Designing a minibinder against the ribonuclease P protein component

The target is the ribonuclease P protein component from Rhodocyclales.

Target sequence: MRRAGCAWESEARSGGGAPCRIQVASDQRFRRSCRLTRPADFTGVFALRRRLASAHFQLNYRPNCCRSARLGVVVPRKLAALAVHRNLLKRICRECFRSHRAGLPECDIVFRLSSRFGRPQRVEVRAEVERLLVRLCEIPAAGSR

Starting binder sequence: GPEYEEMSEEELQALLREMERQLREFLRENPGISPDDREFLEGLFRHMAEEIRQSRDPALGEFLAEVFYDVLDDAQ

Predicted structure:
């Protein structure tokens, strides 16, 4: 798949990098290109070991070459057994990311649930996730290599 | 050496077999999946398996497996 994404405009990602693209058919996929989908993307974010933590989440991040932030969300089944809870947590992370995206550094970002919620409350989860995104914005050069 | 204890060959194969089992079950339960989406999922598995084999890092293996399971959940 060809695109105006990172793989064509930068040497930042080995193995062709994460695809970001603007093309006739693939322009309709631009929202999907805001998600991390390649294994090398996740390996790269994990390996850099830059992370922020909250009561229930870890946020890993890594500079990218895609001119915008991209998001991955991981909700382990062992920490949230009910699909309705996993989907709620993922939706909240994605909504908060979308709302803050224009102000985020040019990073690949992975939210990972790291401890159990009891019964997750939408307002409290959102506040926790938003605080992590704000903290990321406060890191000087978070999107710099 | 590495900053972690590497997975044994038995642990590595158990993890990869479980990931592959989940993929096979997903494909069986979703026979109408497009050829492009099927190839994407199979390619993703192969690439993650290679990353896990190369590192043998248990933390990376757990992380990538959970990513893969989340991708399968989202595809349903």

All the structures and outcomes described here come from computer predictions, and none from experiment.

The first mutant changes the binder's His47 to Leu, Glu51 to Asp and Tyr69 to Thr. His47, in helix 2, rests against the target's Pro39. Glu51, in the same helix, only grazes target Ala40 and Thr43, and Tyr69 in helix 3 only grazes target Arg77. The predicted verdict on these mutations is neutral for binding. The mutant cannot be placed reliably on the target, so its new contacts are unknown. The starting design remains the current lead.

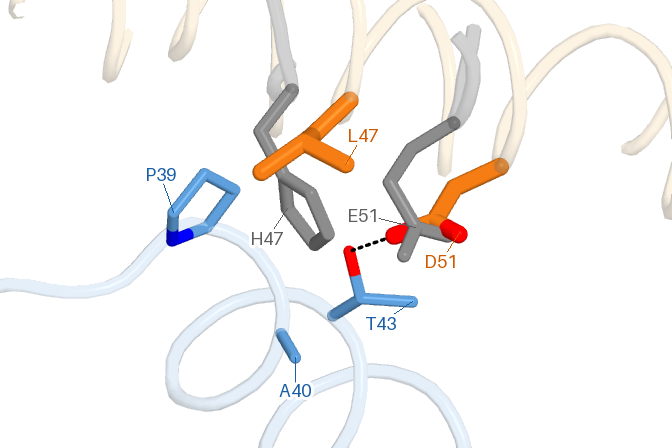
His47 to Leu and Glu51 to Asp beside target Pro39, Ala40 and Thr43, with old side chains in gray, new ones in orange and target residues in blue. Throughout, dashed lines are the polar contacts of just the one model drawn; the text follows the consensus of the predictions, so the two can differ.

The next mutation is Asp74 to Phe, in binder helix 3, where the aspartate forms salt bridges with the target's Lys90 and Arg94. Edited this way, the binder is expected to bind less strongly. No dependable pose emerges, but a phenyl ring has no charge to offer these basic residues, and that probably accounts for the loss. Asp74 stays.

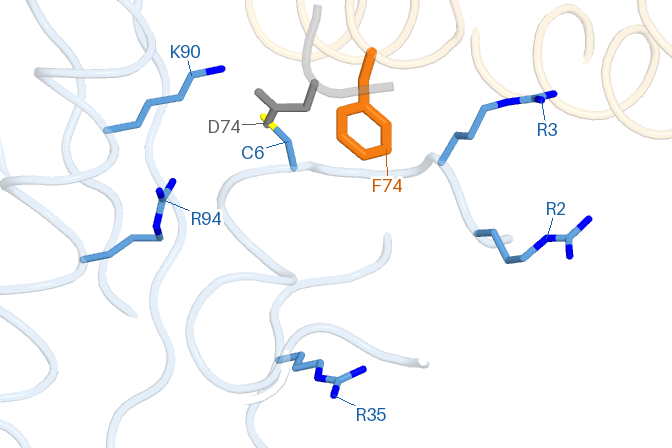
Asp74 to Phe, with target residues including Arg35, Lys90 and Arg94.

Now the binder's Asp57 goes to Glu, Asp70 to Lys and Asp73 to Arg. Asp57, in a loop, pairs with target Arg49. In helix 3, Asp70 hydrogen-bonds to the backbone of target Val75 and forms a salt bridge with Lys90, while Asp73 pairs with Arg86. This mutant underperforms the current lead in predicted binding and is dropped. Its pose is uncertain too. Repulsion is a plausible cause, since the changes at 70 and 73 put positive charges opposite a positive surface, though no single mutation can be blamed.

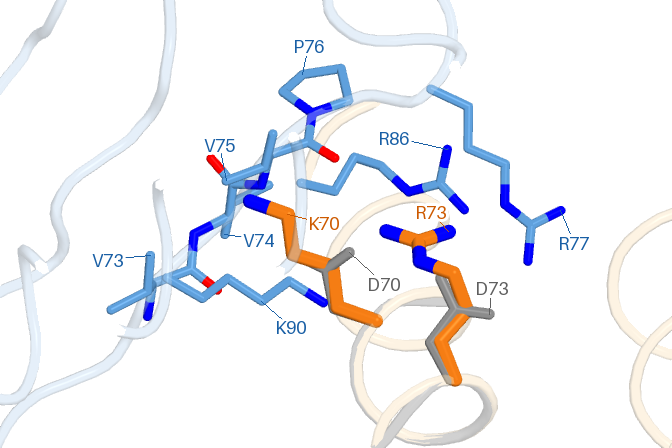
Asp70 to Lys and Asp73 to Arg, laid onto the earlier design's pose near target Val75, Arg86 and Lys90.

His47 to Tyr, made alone, replaces the binder ring that lies against target Pro39. The mutation is predicted to be binding-neutral. The tyrosine keeps Pro39 and also reaches Ala40, so there seems to be room for a larger ring, but the extra contact brings no clear benefit. The current lead keeps its histidine.

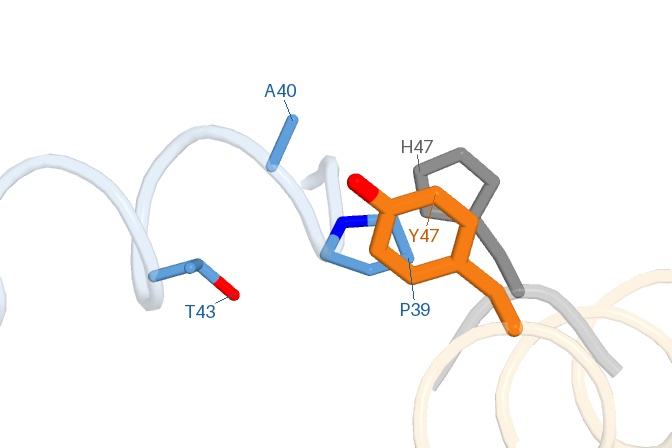
His47 to Tyr beside target Pro39, Ala40 and Thr43.

Glu66 to Asp shortens a side chain in binder helix 3 that leans on target Pro76. Compared with the current lead, the mutant's predicted binding is judged better. The pose shifts, and Asp66 holds on to Pro76 while forming salt bridges with the target's Lys78 and Arg112. Both residues carry the same charge, so the likely difference is geometry: with one methylene fewer, the carboxylate appears to sit where the basic groups can meet it. This mutant becomes the current lead.

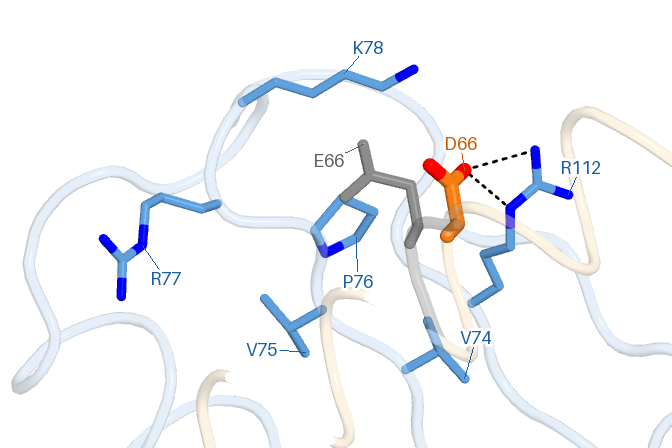
Glu66 to Asp among target residues including Pro76, Lys78 and Arg112.

Next comes Asp70 to Met. In the current lead, this binder aspartate touches target Val74, hydrogen-bonds to the Val75 backbone and pairs with Lys90. The change is modelled as destabilizing for binding. The binder moves, the methionine only brushes target Phe42, Val73, Val74 and Lys90, and binder Asp66 loses its bridge to Lys78. Loose hydrophobic contact seems a poor exchange for the aspartate's polar interactions, and Asp70 is kept.

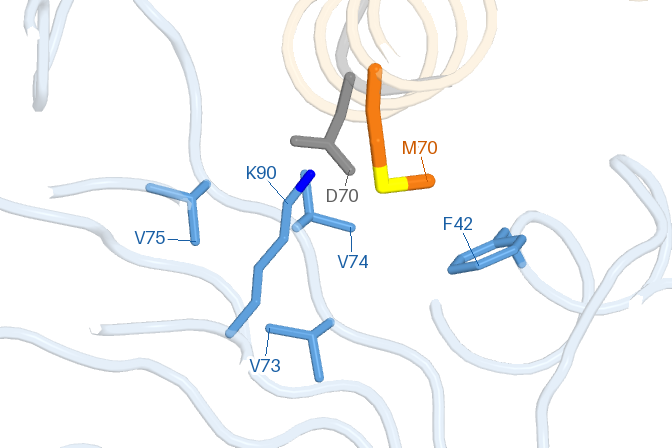
Asp70 to Met near target Phe42, Val73, Val74, Val75 and Lys90.

The following mutant combines the binder mutations Leu44 to Phe, Glu51 to Asp and Leu64 to Asp. Leu44 sits against target Pro39, Glu51 now rests on Thr43, and Leu64 in helix 3 makes only glancing contact with Thr43. With these changes, the binder is predicted to bind far less strongly, and they are discarded. There is no trustworthy pose to inspect. Glu51 to Asp was part of an earlier neutral mutant, which turns suspicion toward the leucines. A charge at 64 might disrupt the binder's own hydrophobic packing, or a ring at 44 might crowd its neighbors, but this mutant cannot separate those possibilities.

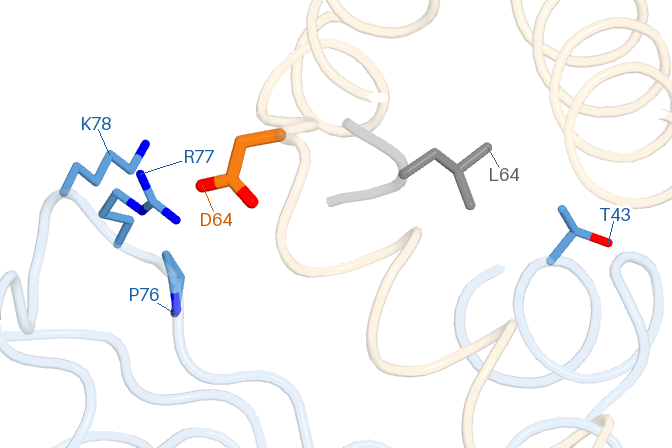
Leu64 to Asp, laid onto the earlier design's pose, with target Thr43, Pro76, Arg77 and Lys78.

Asp66 to Gln puts a longer, neutral amide in place of the binder acid that touches target Pro76 and pairs with Lys78 and Arg112. Its computed binding falls short of the current lead's. The glutamine makes a hydrogen bond to Arg112, but the salt bridges and the Pro76 contact are gone. As the pose adjusts, binder Leu60 takes up contact with target Thr43 and Glu51 lets go of it. Either the added length or the missing charge could be responsible, and the mutation is not kept.

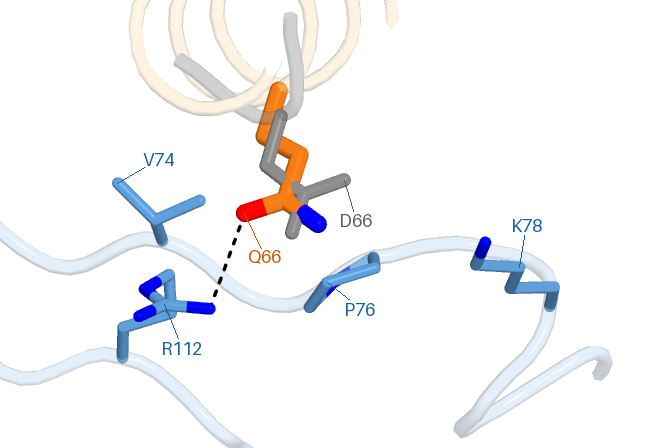
Asp66 to Gln with target Val74, Pro76, Lys78 and Arg112.

Asp66 to Asn removes the charge facing target Lys78 and Arg112 while keeping nearly the same shape against Pro76. This mutation is a predicted loss for binding. The asparagine still touches Pro76 but forms no salt bridge. The shifted binder gains a hydrogen bond from its Gln22 to target Arg77, along with contacts from Met48 to target Pro39 and Leu60 to target Thr43, yet these do not compensate. Taken together, Glu, Gln and Asn suggest that position 66 needs both a short side chain and a negative charge. Asp66 stays.

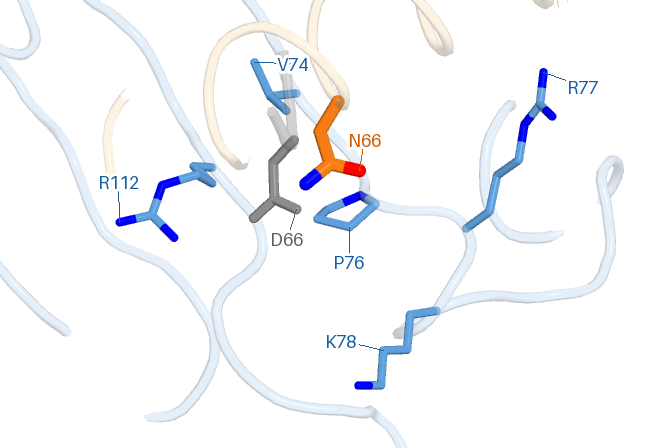
Asp66 to Asn near target Pro76, Arg77, Lys78 and Arg112.

Asp70 to Trp places a large ring system where the binder's aspartate meets target Val74, the Val75 backbone and Lys90. Set against the current lead, the mutant is judged worse in predicted binding. The pose changes, and the tryptophan lies against target Val73 and Val74 with neither the hydrogen bond nor the salt bridge. As with methionine, a bigger hydrophobic side chain apparently cannot replace those polar interactions, so it is set aside.

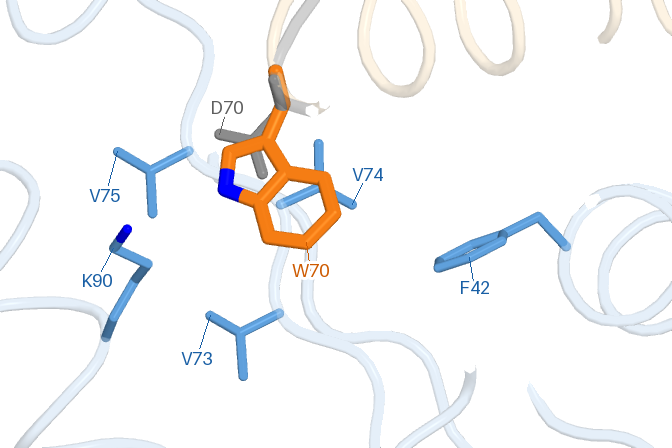
Asp70 to Trp near target Val73, Val74, Val75 and Lys90.

Another mutant joins Glu51 to Asp, Asp66 to Asn and Asp74 to Glu. In the current lead, binder Glu51 touches target Thr43, Asp66 engages Pro76, Lys78 and Arg112, and Asp74 pairs with Lys90. The computed verdict is destabilizing for binding. In the shifted pose, Asp51 adds a hydrogen bond to Thr43 and Glu74 reaches both Lys90 and Arg94, but Asn66 again retains only Pro76. Binder Asp70 also loses touch with target Val74. Because Asp66 to Asn was unfavorable alone, it may be enough to explain the result. None of these mutations is carried forward.

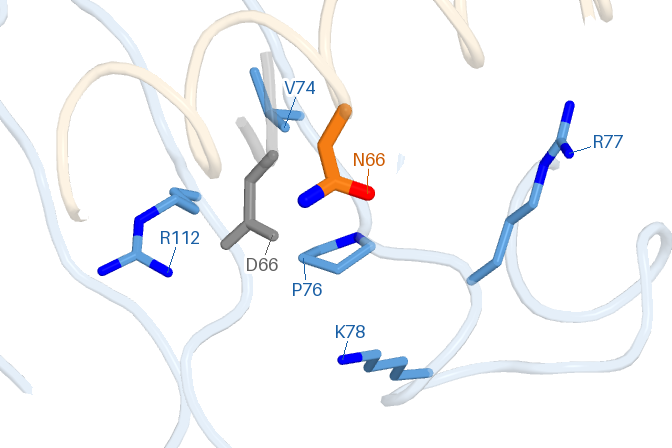
Asp66 to Asn in the combined mutant, with target residues including Pro76, Lys78 and Arg112.

Phe40 to Tyr adds a hydroxyl to a ring in binder helix 2 that, in the current lead, scarcely reaches target Thr37. With this mutation, the binder is expected to bind more strongly. The pose shifts, and the tyrosine settles against Thr37 and hydrogen-bonds to its backbone. Loops often leave backbone polar groups free for a partner, and the hydroxyl probably anchors the ring by using one. The Tyr40 mutant is now the current lead.

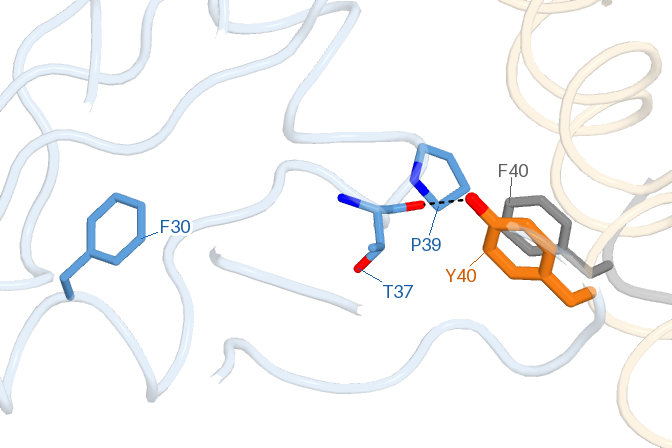
Phe40 to Tyr beside target Phe30, Thr37 and Pro39.

The binder's Glu51 goes to Leu, Leu60 to Gln and Asp70 to Val in the next mutant. Glu51 contacts target Thr43, Leu60 in helix 3 lies on Phe46, and Asp70 holds Val74, the Val75 backbone and Lys90. The mutant trails the current lead in modelled binding and is dropped. Leu51 and Gln60 keep their partners, but Val70 only skims target Val74, Val75 and Pro76. With the binder repositioned, its His47 loses contact with target Ala40 and a hydrogen bond to Thr43, and its Leu64 leaves target Phe42. The result fits the earlier losses with nonpolar residues at 70, although the other mutations may contribute.

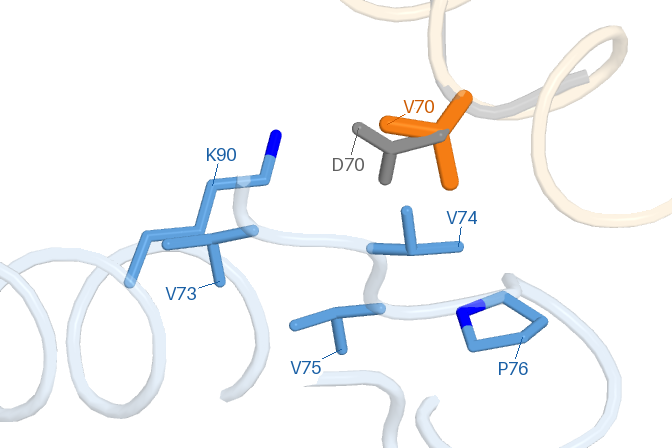
Asp70 to Val among target Val73, Val74, Val75, Pro76 and Lys90.

Met48 to Phe alters a residue in binder helix 2 that currently rests on target Phe42. The mutation is a predicted gain for binding. After a shift in pose, the phenylalanine contacts target Pro39, Phe42 and Thr43. A broad, rigid ring likely covers this largely nonpolar face of the target helix better than a flexible methionine does. Phe48 is carried into the current lead.

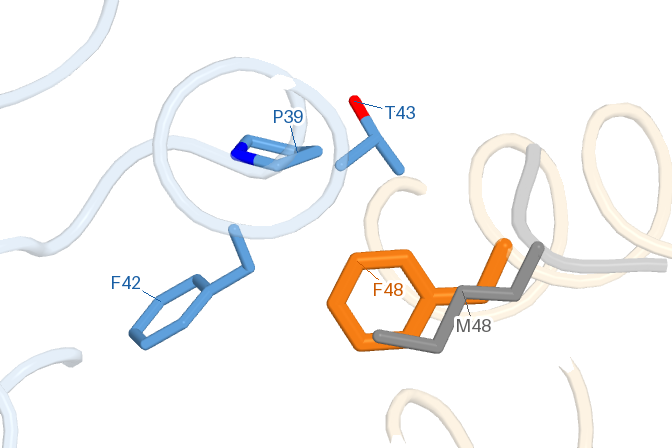
Met48 to Phe with target Pro39, Phe42 and Thr43.

Asp74 to Trp replaces a binder acid that is paired with target Lys90. Beside the current lead, its computed binding is judged worse. The tryptophan makes only slight contact with Lys90, and the salt bridge disappears. This agrees with the phenylalanine result and suggests that charge matters more than bulk here. Asp74 is retained.

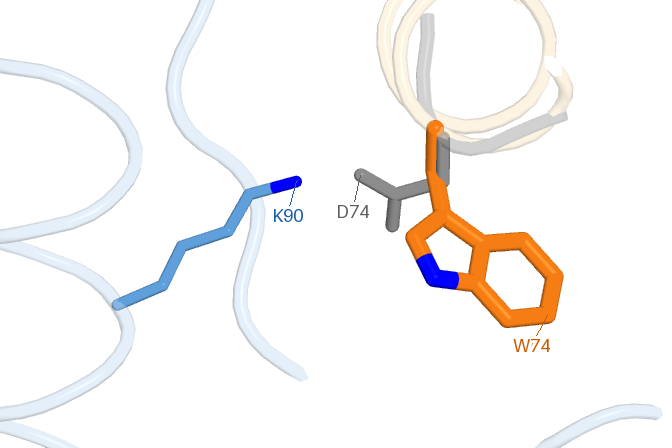
Asp74 to Trp beside target Lys90.

The next mutant combines His47 to Tyr, Asp70 to Thr and Ala75 to Lys. Binder His47 now touches target Pro39 and Ala40 and hydrogen-bonds to Thr43. Asp70 still meets target Val74, the Val75 backbone and Lys90, and the binder's Ala75 has no lasting contact with the target. The predicted verdict is stabilizing for binding, and this mutant becomes the current lead. Tyr47 lies across Pro39, Ala40 and Thr43, while Lys75 finds no stable partner on the target. Thr70 keeps the Val74 contact and the backbone hydrogen bond. It gives up the salt bridge, but binder Asp73 now pairs with Lys90.

Threonine is close to valine in shape but carries a hydroxyl, so the hydrogen bond may be what the nonpolar replacements at 70 were missing. Still, no single mutation can take the credit. Tyr47 was neutral in an earlier background, and neither Thr70 nor Lys75 is tested alone.

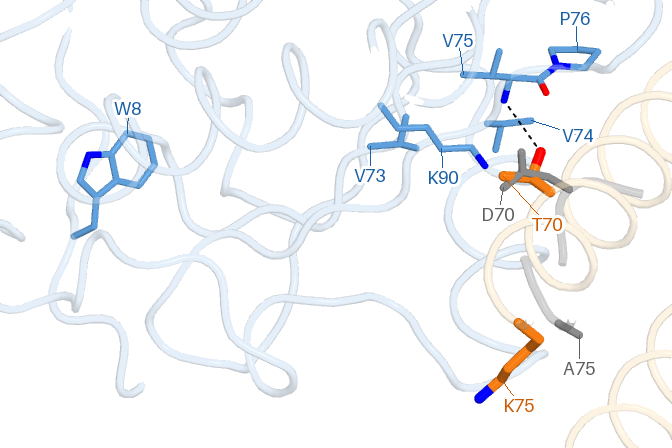
Asp70 to Thr and Ala75 to Lys, with target residues including Val74, Val75, Pro76 and Lys90.

Gln22 to Tyr, Phe63 to Gln and Asp74 to Trp are then made together. Gln22, in binder helix 1, just brushes target Arg77. Phe63, in helix 3, nestles among target Phe42, Phe46, Val110 and Arg112, and Asp74 now pairs with Arg35, Lys90 and Arg94. So edited, the binder is predicted to bind less strongly. Tyr22 only grazes Lys78, Gln63 keeps Phe46 and Arg112 but loses Phe42 and Val110, and Trp74 holds no steady contact. The pose moves, pulling binder Tyr40 off target Thr37 and Phe48 off target Phe42, and new contacts from binder Glu62, Val67 and Asp73 do not make up for it. Trp74 was already unfavorable alone, so the cost of removing the ring at 63 is plausible but unproven. The mutant is dropped.

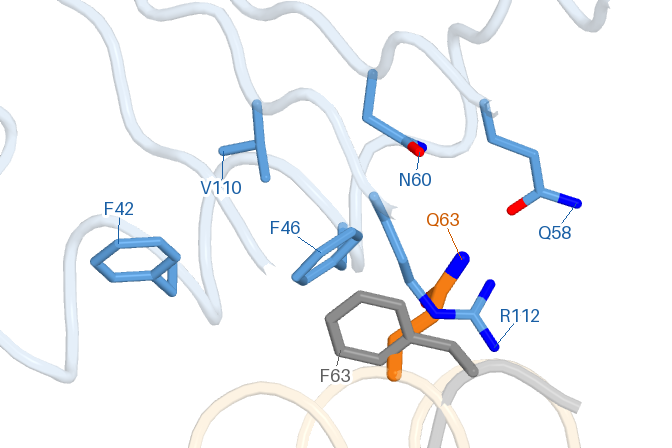
Phe63 to Gln among target residues including Phe42, Phe46, Val110 and Arg112.

The best design overall carries Phe40 to Tyr, His47 to Tyr, Met48 to Phe, Glu66 to Asp, Asp70 to Thr and Ala75 to Lys. Its predicted binding is far better than the starting design's, and its interface is modelled with confidence.

Final binder sequence: GPEYEEMSEEELQALLREMERQLREFLRENPGISPDDREYLEGLFRYFAEEIRQSRDPALGEFLADVFYTVLDDKQ

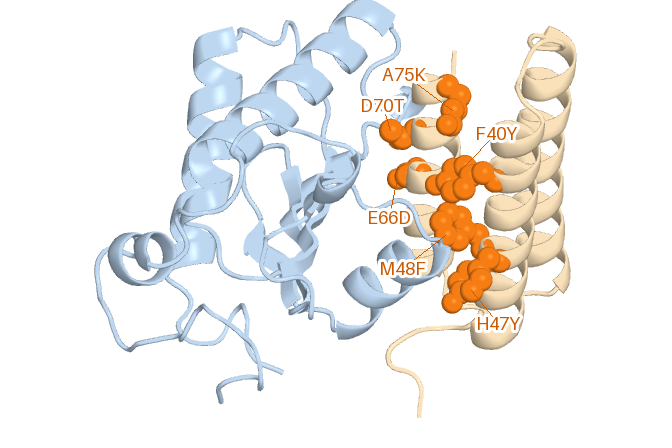
The whole final complex, with the target in pale blue, the binder in pale orange and the side chains that differ from the start as orange spheres.

The predictions favor a binder that covers the target's nonpolar patch around Pro39, Phe42, Thr43 and Phe46 with hydrophobic and aromatic side chains. Binder Leu44, Tyr47, Phe48, Leu60, Phe63, Leu64 and Val67 do this, with the clearest evidence for the ring at 48. Position 47 appears more tolerant. The predictions also favor hydrogen bonds to the target's loop backbone, from a tyrosine at 40 to Thr37 and from a small polar residue at 70, Thr or Asp, to Val75.

Around these contacts, the target's basic residues are best met with acids. Binder Asp57 pairs with Arg49, Glu62 with Lys78, Asp66 with Arg112, Asp73 with Arg77, Arg86 and Lys90, and Asp74 with Arg35, Lys90 and Arg94. At 66, aspartate is favored over both the longer acid and the neutral amides. The changes to avoid, by these predictions, are bulky hydrophobic residues at 70 and aromatic rings at 74. With less certainty, because they appear only in combined mutants, the same goes for valine at 70, positive charges at 70 and 73, a larger ring at 44, and polar replacements at 60, 63 and 64.